Nanobody mutations at the surface of a RelE/ParE family toxin

The surface covered by the binder comprised a helical stretch, a strand and adjoining loops of the target, a type II toxin-antitoxin system RelE/ParE family toxin from Enterobacterales. The binder was a nanobody of 120 residues.

Target sequence: MEWSRSARQDLADILLFIANDNPRAARKMKVLISEAILPAAEHPHIFRRGRVDGTHEIIVHPNYLLIYQVVAERIRVMRVLHARRRYP

Starting binder sequence: QVQLVESGGGLVQAGGSLRLSCAASGFDSEAAFFAWYRQAPGKQRELVAAIPIRQEPYYADFVKGRFTISRGNAKNTVYLQMNSLSVEDTAVYYCATKNLDEGGERRIYWGQGTQVTVSS

Predicted complex (target, then binder):
């Protein structure tokens, strides 16, 4: 499993935004997101397909969506987005 | 302490049905993911079905619409309804989840398993 530059920046921005008001909530969010991706590392295809071919989506929190792609039977986290944000 | 307890296994004739139950405890929050695995004698443990907390279930290809995974009314309860069973479904069935431990290491938590035996 690896994180793209964009995904690392997305996560950092989310956690900094939360931490500005509530550092404990930011730490909990980091753990929650980290745990939500674990099943995909073992079983890359169990989550629903994303809007872009070769990608999948995980609803890691009611407000946040994680997008990953499957590369050579491993996963690469591409983005972490607010759930109502349009994409690609 | 995370604990997973399976129940509902037993002996059933081919074509029959069983419903497996899993009760999970020891989580700080709702688990993001539950799964059923099975292991037949001499074979490796294999995924049967999975249910993410906010998404539709996933089924292995060999399930072919015969099994249904669901969450129960009770918190952290998961079921596997197994219909149209065949001898090839004979195995020990395990409930599982994945979390990070206190050191940040990935951990798979397993129940004790429940035996399903399908006679011809």

All structures and binding outcomes reported here were computed, and none was measured. Numbering is sequential along each chain and follows no antibody scheme. The starting design, the first running best, could not be placed reliably on the target.

Variant 1. The binder with glutamine 55 to tyrosine in CDR2 and leucine 100 to tyrosine in CDR3 was predicted to engage the target less strongly than the running best did. The added aromatic rings produced no dependable binding mode, so contacts could not explain the decline.

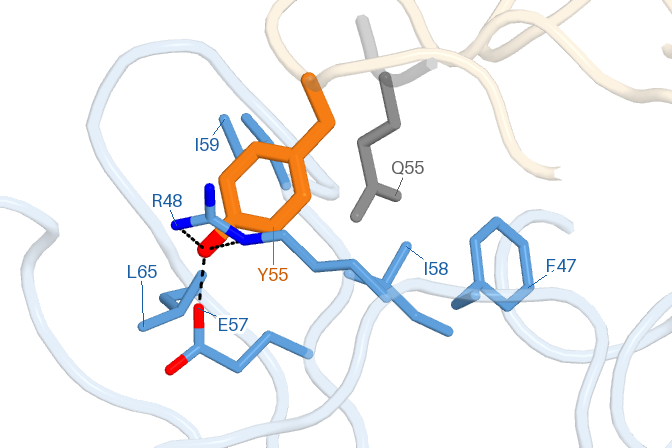
Glutamine 55 to tyrosine, with the old side chain in gray, the new one in orange and target residues, including Phe47, Ile58 and Ile59, in blue. Dashes in these pictures mark polar contacts in a single prediction; the text counts only contacts that most of the models share.

Variant 2. Phenylalanine 33 to leucine in CDR1 and arginine 54 to lysine in CDR2 were evaluated together, and modelled binding was weaker than for the running best. The mutations preserved hydrophobicity and positive charge, respectively, and the binder's position remained uncertain.

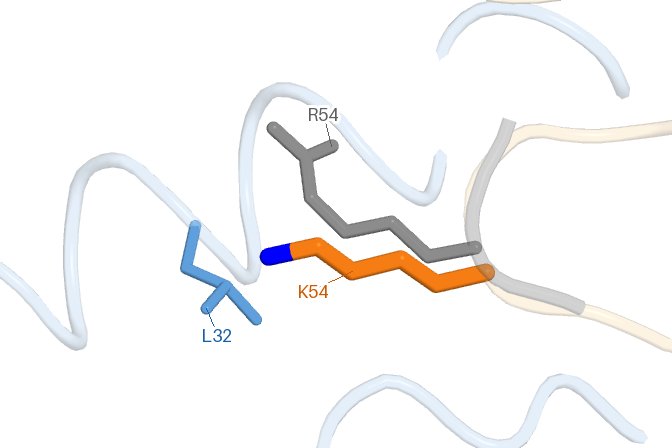
Arginine 54 to lysine near target Leu32, with the old binder superimposed on the new pose.

Variant 3. With alanine 32 to leucine and phenylalanine 33 to tryptophan, the predicted association was weaker than in the running best. Both mutations added hydrophobic bulk to CDR1 without establishing a defined interface.

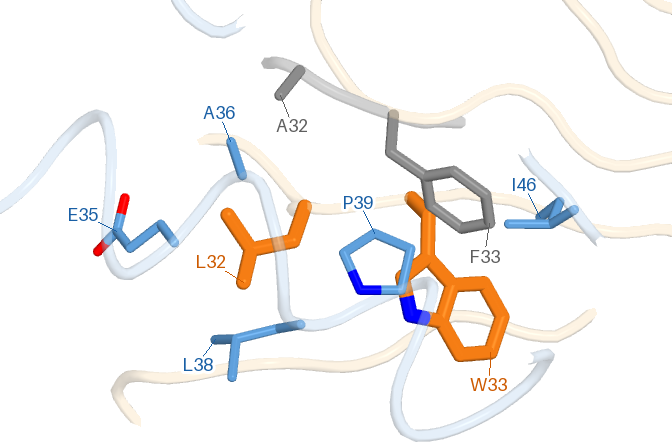
Alanine 32 to leucine and phenylalanine 33 to tryptophan, with target Leu38, Pro39 and Ile46.

Variant 4. As for phenylalanine 33 to isoleucine and asparagine 99 to serine, the binder ended up with worse computed binding. CDR1 lost a ring and CDR3 received a smaller polar side chain, but no trustworthy contacts were available to interpret either change.

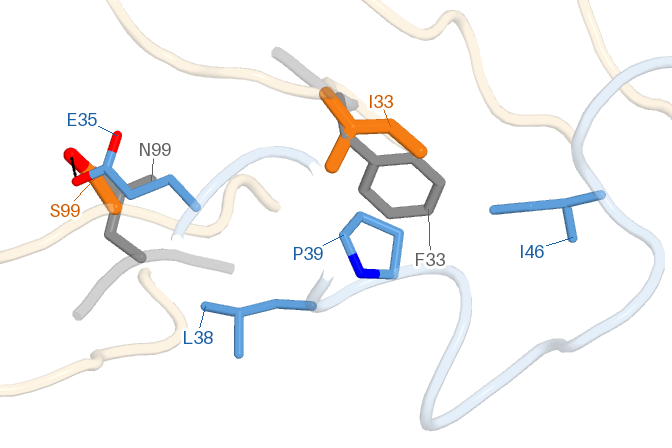
Phenylalanine 33 to isoleucine and asparagine 99 to serine, with target Glu35, Leu38, Pro39 and Ile46.

Variant 5. The binder with arginine 54 to isoleucine and glutamate 56 to glutamine was expected to bind less avidly than the running best. Removing these opposite charges from CDR2 left its placement unresolved.

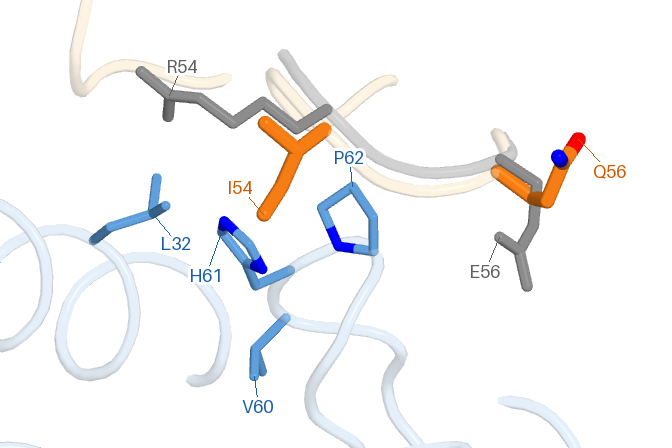
Arginine 54 to isoleucine and glutamate 56 to glutamine, with target Val60, His61 and Pro62 and the old binder overlaid on the new pose.

Variant 6. The arginine 54 to methionine variant engaged the target less strongly in the model than the running best did. This CDR2 side chain stayed long and flexible but lost its charge, and again no reliable complex emerged.

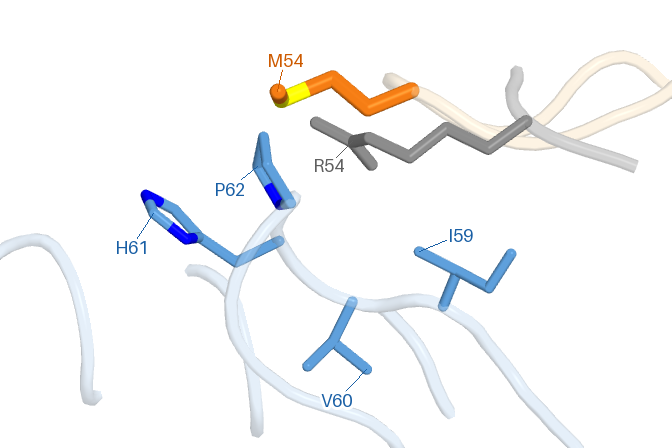
Arginine 54 to methionine, with target Ile59, Val60, His61 and Pro62.

Variant 7. Evaluation of tyrosine 58 to lysine in CDR2 with lysine 98 to arginine in CDR3 gave weaker predicted binding than the running best. The pair added a positive charge at 58 and retained one at 98, with the binder's orientation still in doubt.

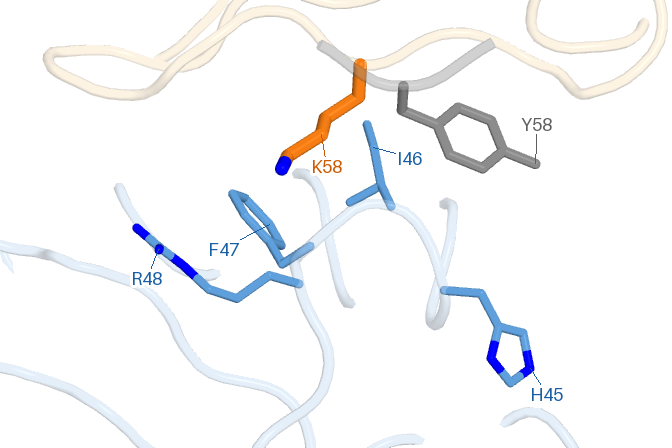
Tyrosine 58 to lysine, with target His45, Ile46, Phe47 and Arg48.

Variant 8. In the variant combining glutamine 55 to tyrosine and tyrosine 58 to methionine, the computed interaction was weaker than in the running best. CDR2 gained a ring at one position and lost one at another, in a complex too uncertain to suggest a cause.

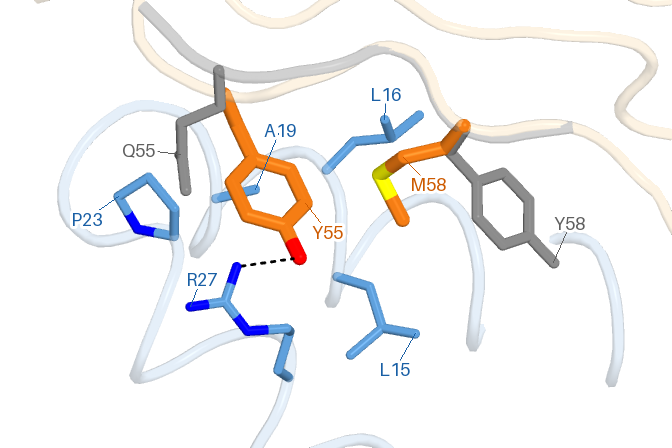
Glutamine 55 to tyrosine and tyrosine 58 to methionine, with target Leu15, Leu16, Ala19, Pro23 and Arg27 and the old binder aligned to the new pose.

Variant 9. With glutamate 56 to glutamine alone, predicted binding came out worse. Neutralizing this CDR2 carboxylate did not settle the binder on the target, and the starting design remained the running best.

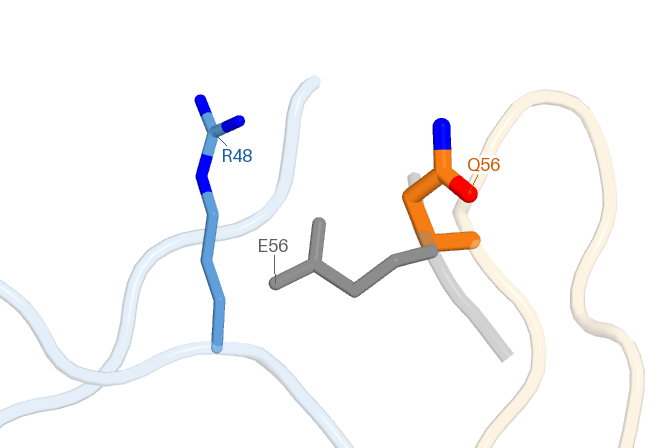
Glutamate 56 to glutamine, with target Arg48.

Variant 10. The binder with lysine 98 to tyrosine was expected to bind far more avidly than the running best. It now adopted a defined position, with Tyr98 of CDR3 lying against Leu38, Pro39 and Glu42 on the target helix. The broad ring probably covered the nonpolar leucine and proline better than a flexible, charged lysine could, despite the nearby glutamate. The mutation was carried forward.

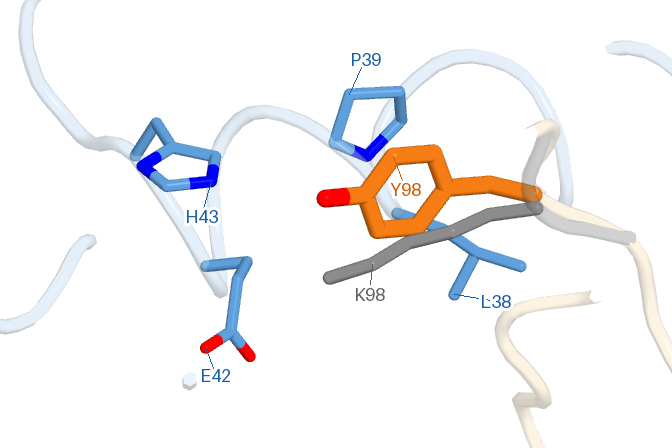
Lysine 98 to tyrosine, with target Leu38, Pro39, Glu42 and His43.

Variant 11. The variant with isoleucine 53 to lysine and tyrosine 98 to tryptophan was predicted to engage the target less strongly than the running best did. Trp98 retained the packing against target Leu38, Pro39 and Glu42 and also reached His43, while CDR2 position 53 made no persistent target contact before or after. The contacts did not explain the decline, and neither mutation could be singled out.

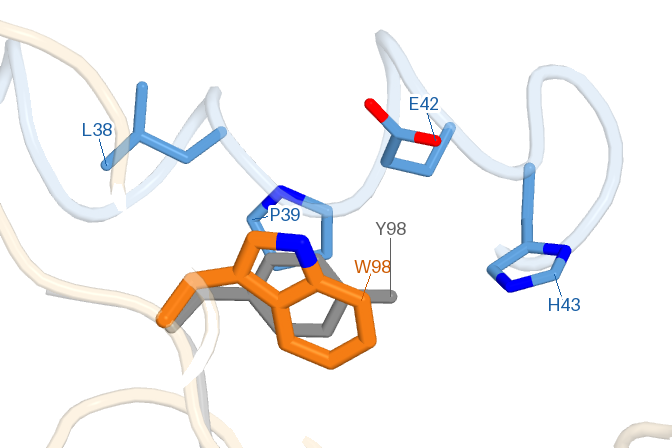
Tyrosine 98 to tryptophan, with target Leu38, Pro39, Glu42 and His43.

Variant 12. Proline 52 to alanine in CDR2 was evaluated, and this binder was modelled to bind more strongly than the running best. Pro52 had rested against target Phe47, which Ala52 only grazed. Elsewhere, binder Arg54 gained hydrogen bonds to the backbone of target Ile59 and Val60, and binder Leu47 met target Ile46. Binder Phe33 lost its contact with target Phe47, and binder Gln55 lost a hydrogen bond to the backbone of target Glu57. Removing the rigid proline may have let CDR2 settle more favorably along the target strand. Ala52 joined Tyr98 in the running best.

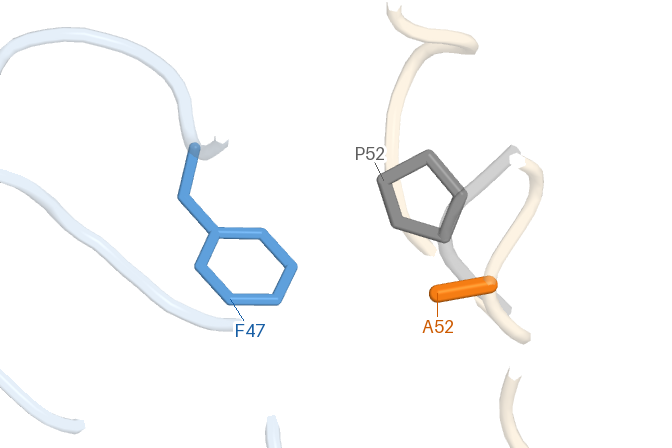
Proline 52 to alanine, with target Phe47.

Variant 13. With arginine 54 to methionine in this background, the predicted association was weaker than in the running best. Met54 preserved arginine's packing against target Ile59, His61 and Pro62 and added Val60, but the hydrogen bonds to the Ile59 and Val60 backbone disappeared. Methionine's side chain cannot donate to backbone carbonyls, and nonpolar contact apparently did not compensate.

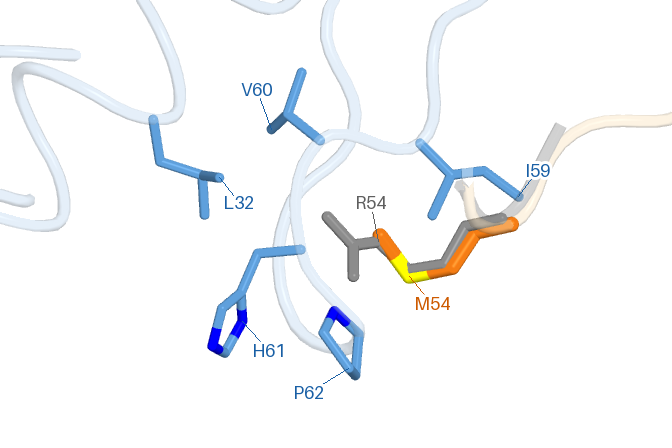
Arginine 54 to methionine, with target Leu32, Ile59, Val60, His61 and Pro62.

Variant 14. As for phenylalanine 33 to aspartate, the binder ended up with far worse computed binding. The CDR1 ring had covered target Pro39 and Ile46, whereas the aspartate variant could no longer be positioned with confidence. Lost hydrophobic packing and the cost of burying a carboxylate against nonpolar residues were likely causes.

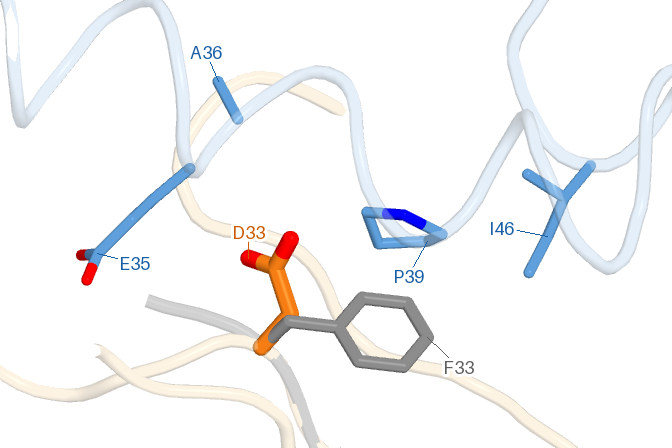
Phenylalanine 33 to aspartate, with target Pro39 and Ile46 and the variant superimposed on the earlier design's pose.

Variant 15. The binder with glutamine 55 to tryptophan was expected to bind far less avidly than the running best. Gln55 in CDR2 had nestled against target Phe47, Ile58 and Ile59 while hydrogen bonding to the Ile59 backbone. With tryptophan, no dependable binding mode remained. The bulky indole probably neither fitted this space nor reproduced the amide's hydrogen bond.

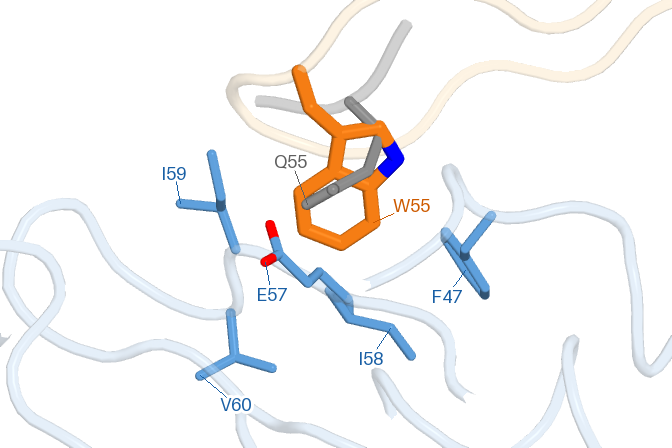
Glutamine 55 to tryptophan, with target Phe47, Ile58 and Ile59.

Variant 16. The glutamine 55 to aspartate variant was predicted to engage the target far less strongly than the running best did. Asp55 merely brushed target Phe47, Arg48, Glu57, Ile58 and Ile59, and lacked glutamine's hydrogen bond. Binder Arg54 also lost its bonds to the target backbone, and binder Leu47 left target Ile46. Aspartate is shorter, negatively charged and without a side-chain donor, which may have loosened CDR2 as a whole from the strand.

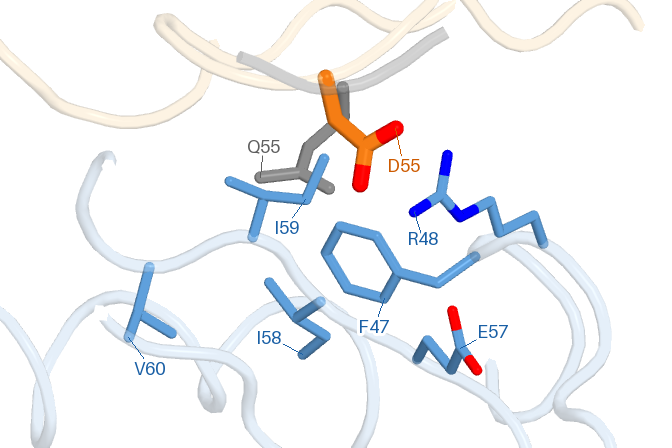
Glutamine 55 to aspartate, with target Phe47, Arg48, Glu57, Ile58 and Ile59.

Variant 17. Asparagine 99 to arginine and arginine 106 to proline, both in CDR3, were evaluated together, and computed binding was stronger than for the running best. Asn99 had only skimmed target Glu35 and Leu38, whereas Arg99 lay against Glu35 and formed a salt bridge with it. Pro106 kept the contact with target Leu38 but gave up Arg106's salt bridge to target Glu42, and binder Leu47 lost contact with target Ile46. The new ion pair, a stiffer loop or both may have outweighed these losses, but the mutations were not tested separately. Both were retained.

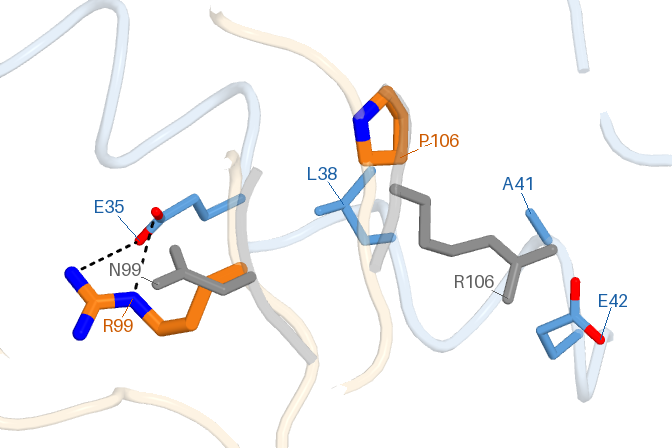
Asparagine 99 to arginine and arginine 106 to proline, with target Glu35, Leu38, Ala41 and Glu42.

Variant 17 was the best design overall, carrying proline 52 to alanine, lysine 98 to tyrosine, asparagine 99 to arginine and arginine 106 to proline. Its interface was modelled with confidence, and its predicted binding was far better than that of the starting design.

Final binder sequence: QVQLVESGGGLVQAGGSLRLSCAASGFDSEAAFFAWYRQAPGKQRELVAAIAIRQEPYYADFVKGRFTISRGNAKNTVYLQMNSLSVEDTAVYYCATYRLDEGGEPRIYWGQGTQVTVSS

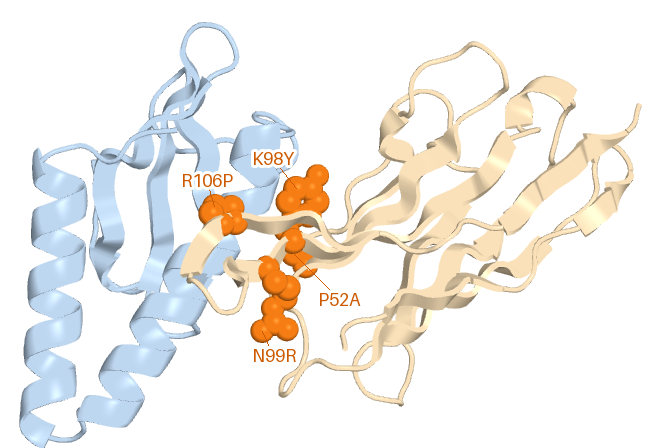
The whole final complex, with the target in pale blue, the binder in pale orange and the side chains that differ from the start as orange spheres.

Along the target helix, the predictions favored tyrosine at binder position 98, over target Leu38, Pro39 and Glu42, and a hydrophobic ring at 33, spanning target Pro39 and Ile46. They also favored arginine at 99, facing target Glu35, in combination with proline at 106. Binder Leu100 lay against target Glu35 and Leu38 and hydrogen bonded to Glu35 through its backbone, while binder Ile108 met target Glu42. At the adjoining loop, framework Tyr37 and Leu47 of the binder contacted target His43, Tyr37 with a hydrogen bond, and binder Tyr58 covered target Ile46. None of these supporting residues was tested alone.

Along the target strand, the predictions favored side chains that both packed and hydrogen bonded to the backbone, namely arginine at binder position 54 and glutamine at 55, with alanine preferred to proline at 52. They disfavored aspartate at 33 or 55, a bulky tryptophan at 55, and trading the hydrogen bonds of Arg54 for nonpolar contact alone.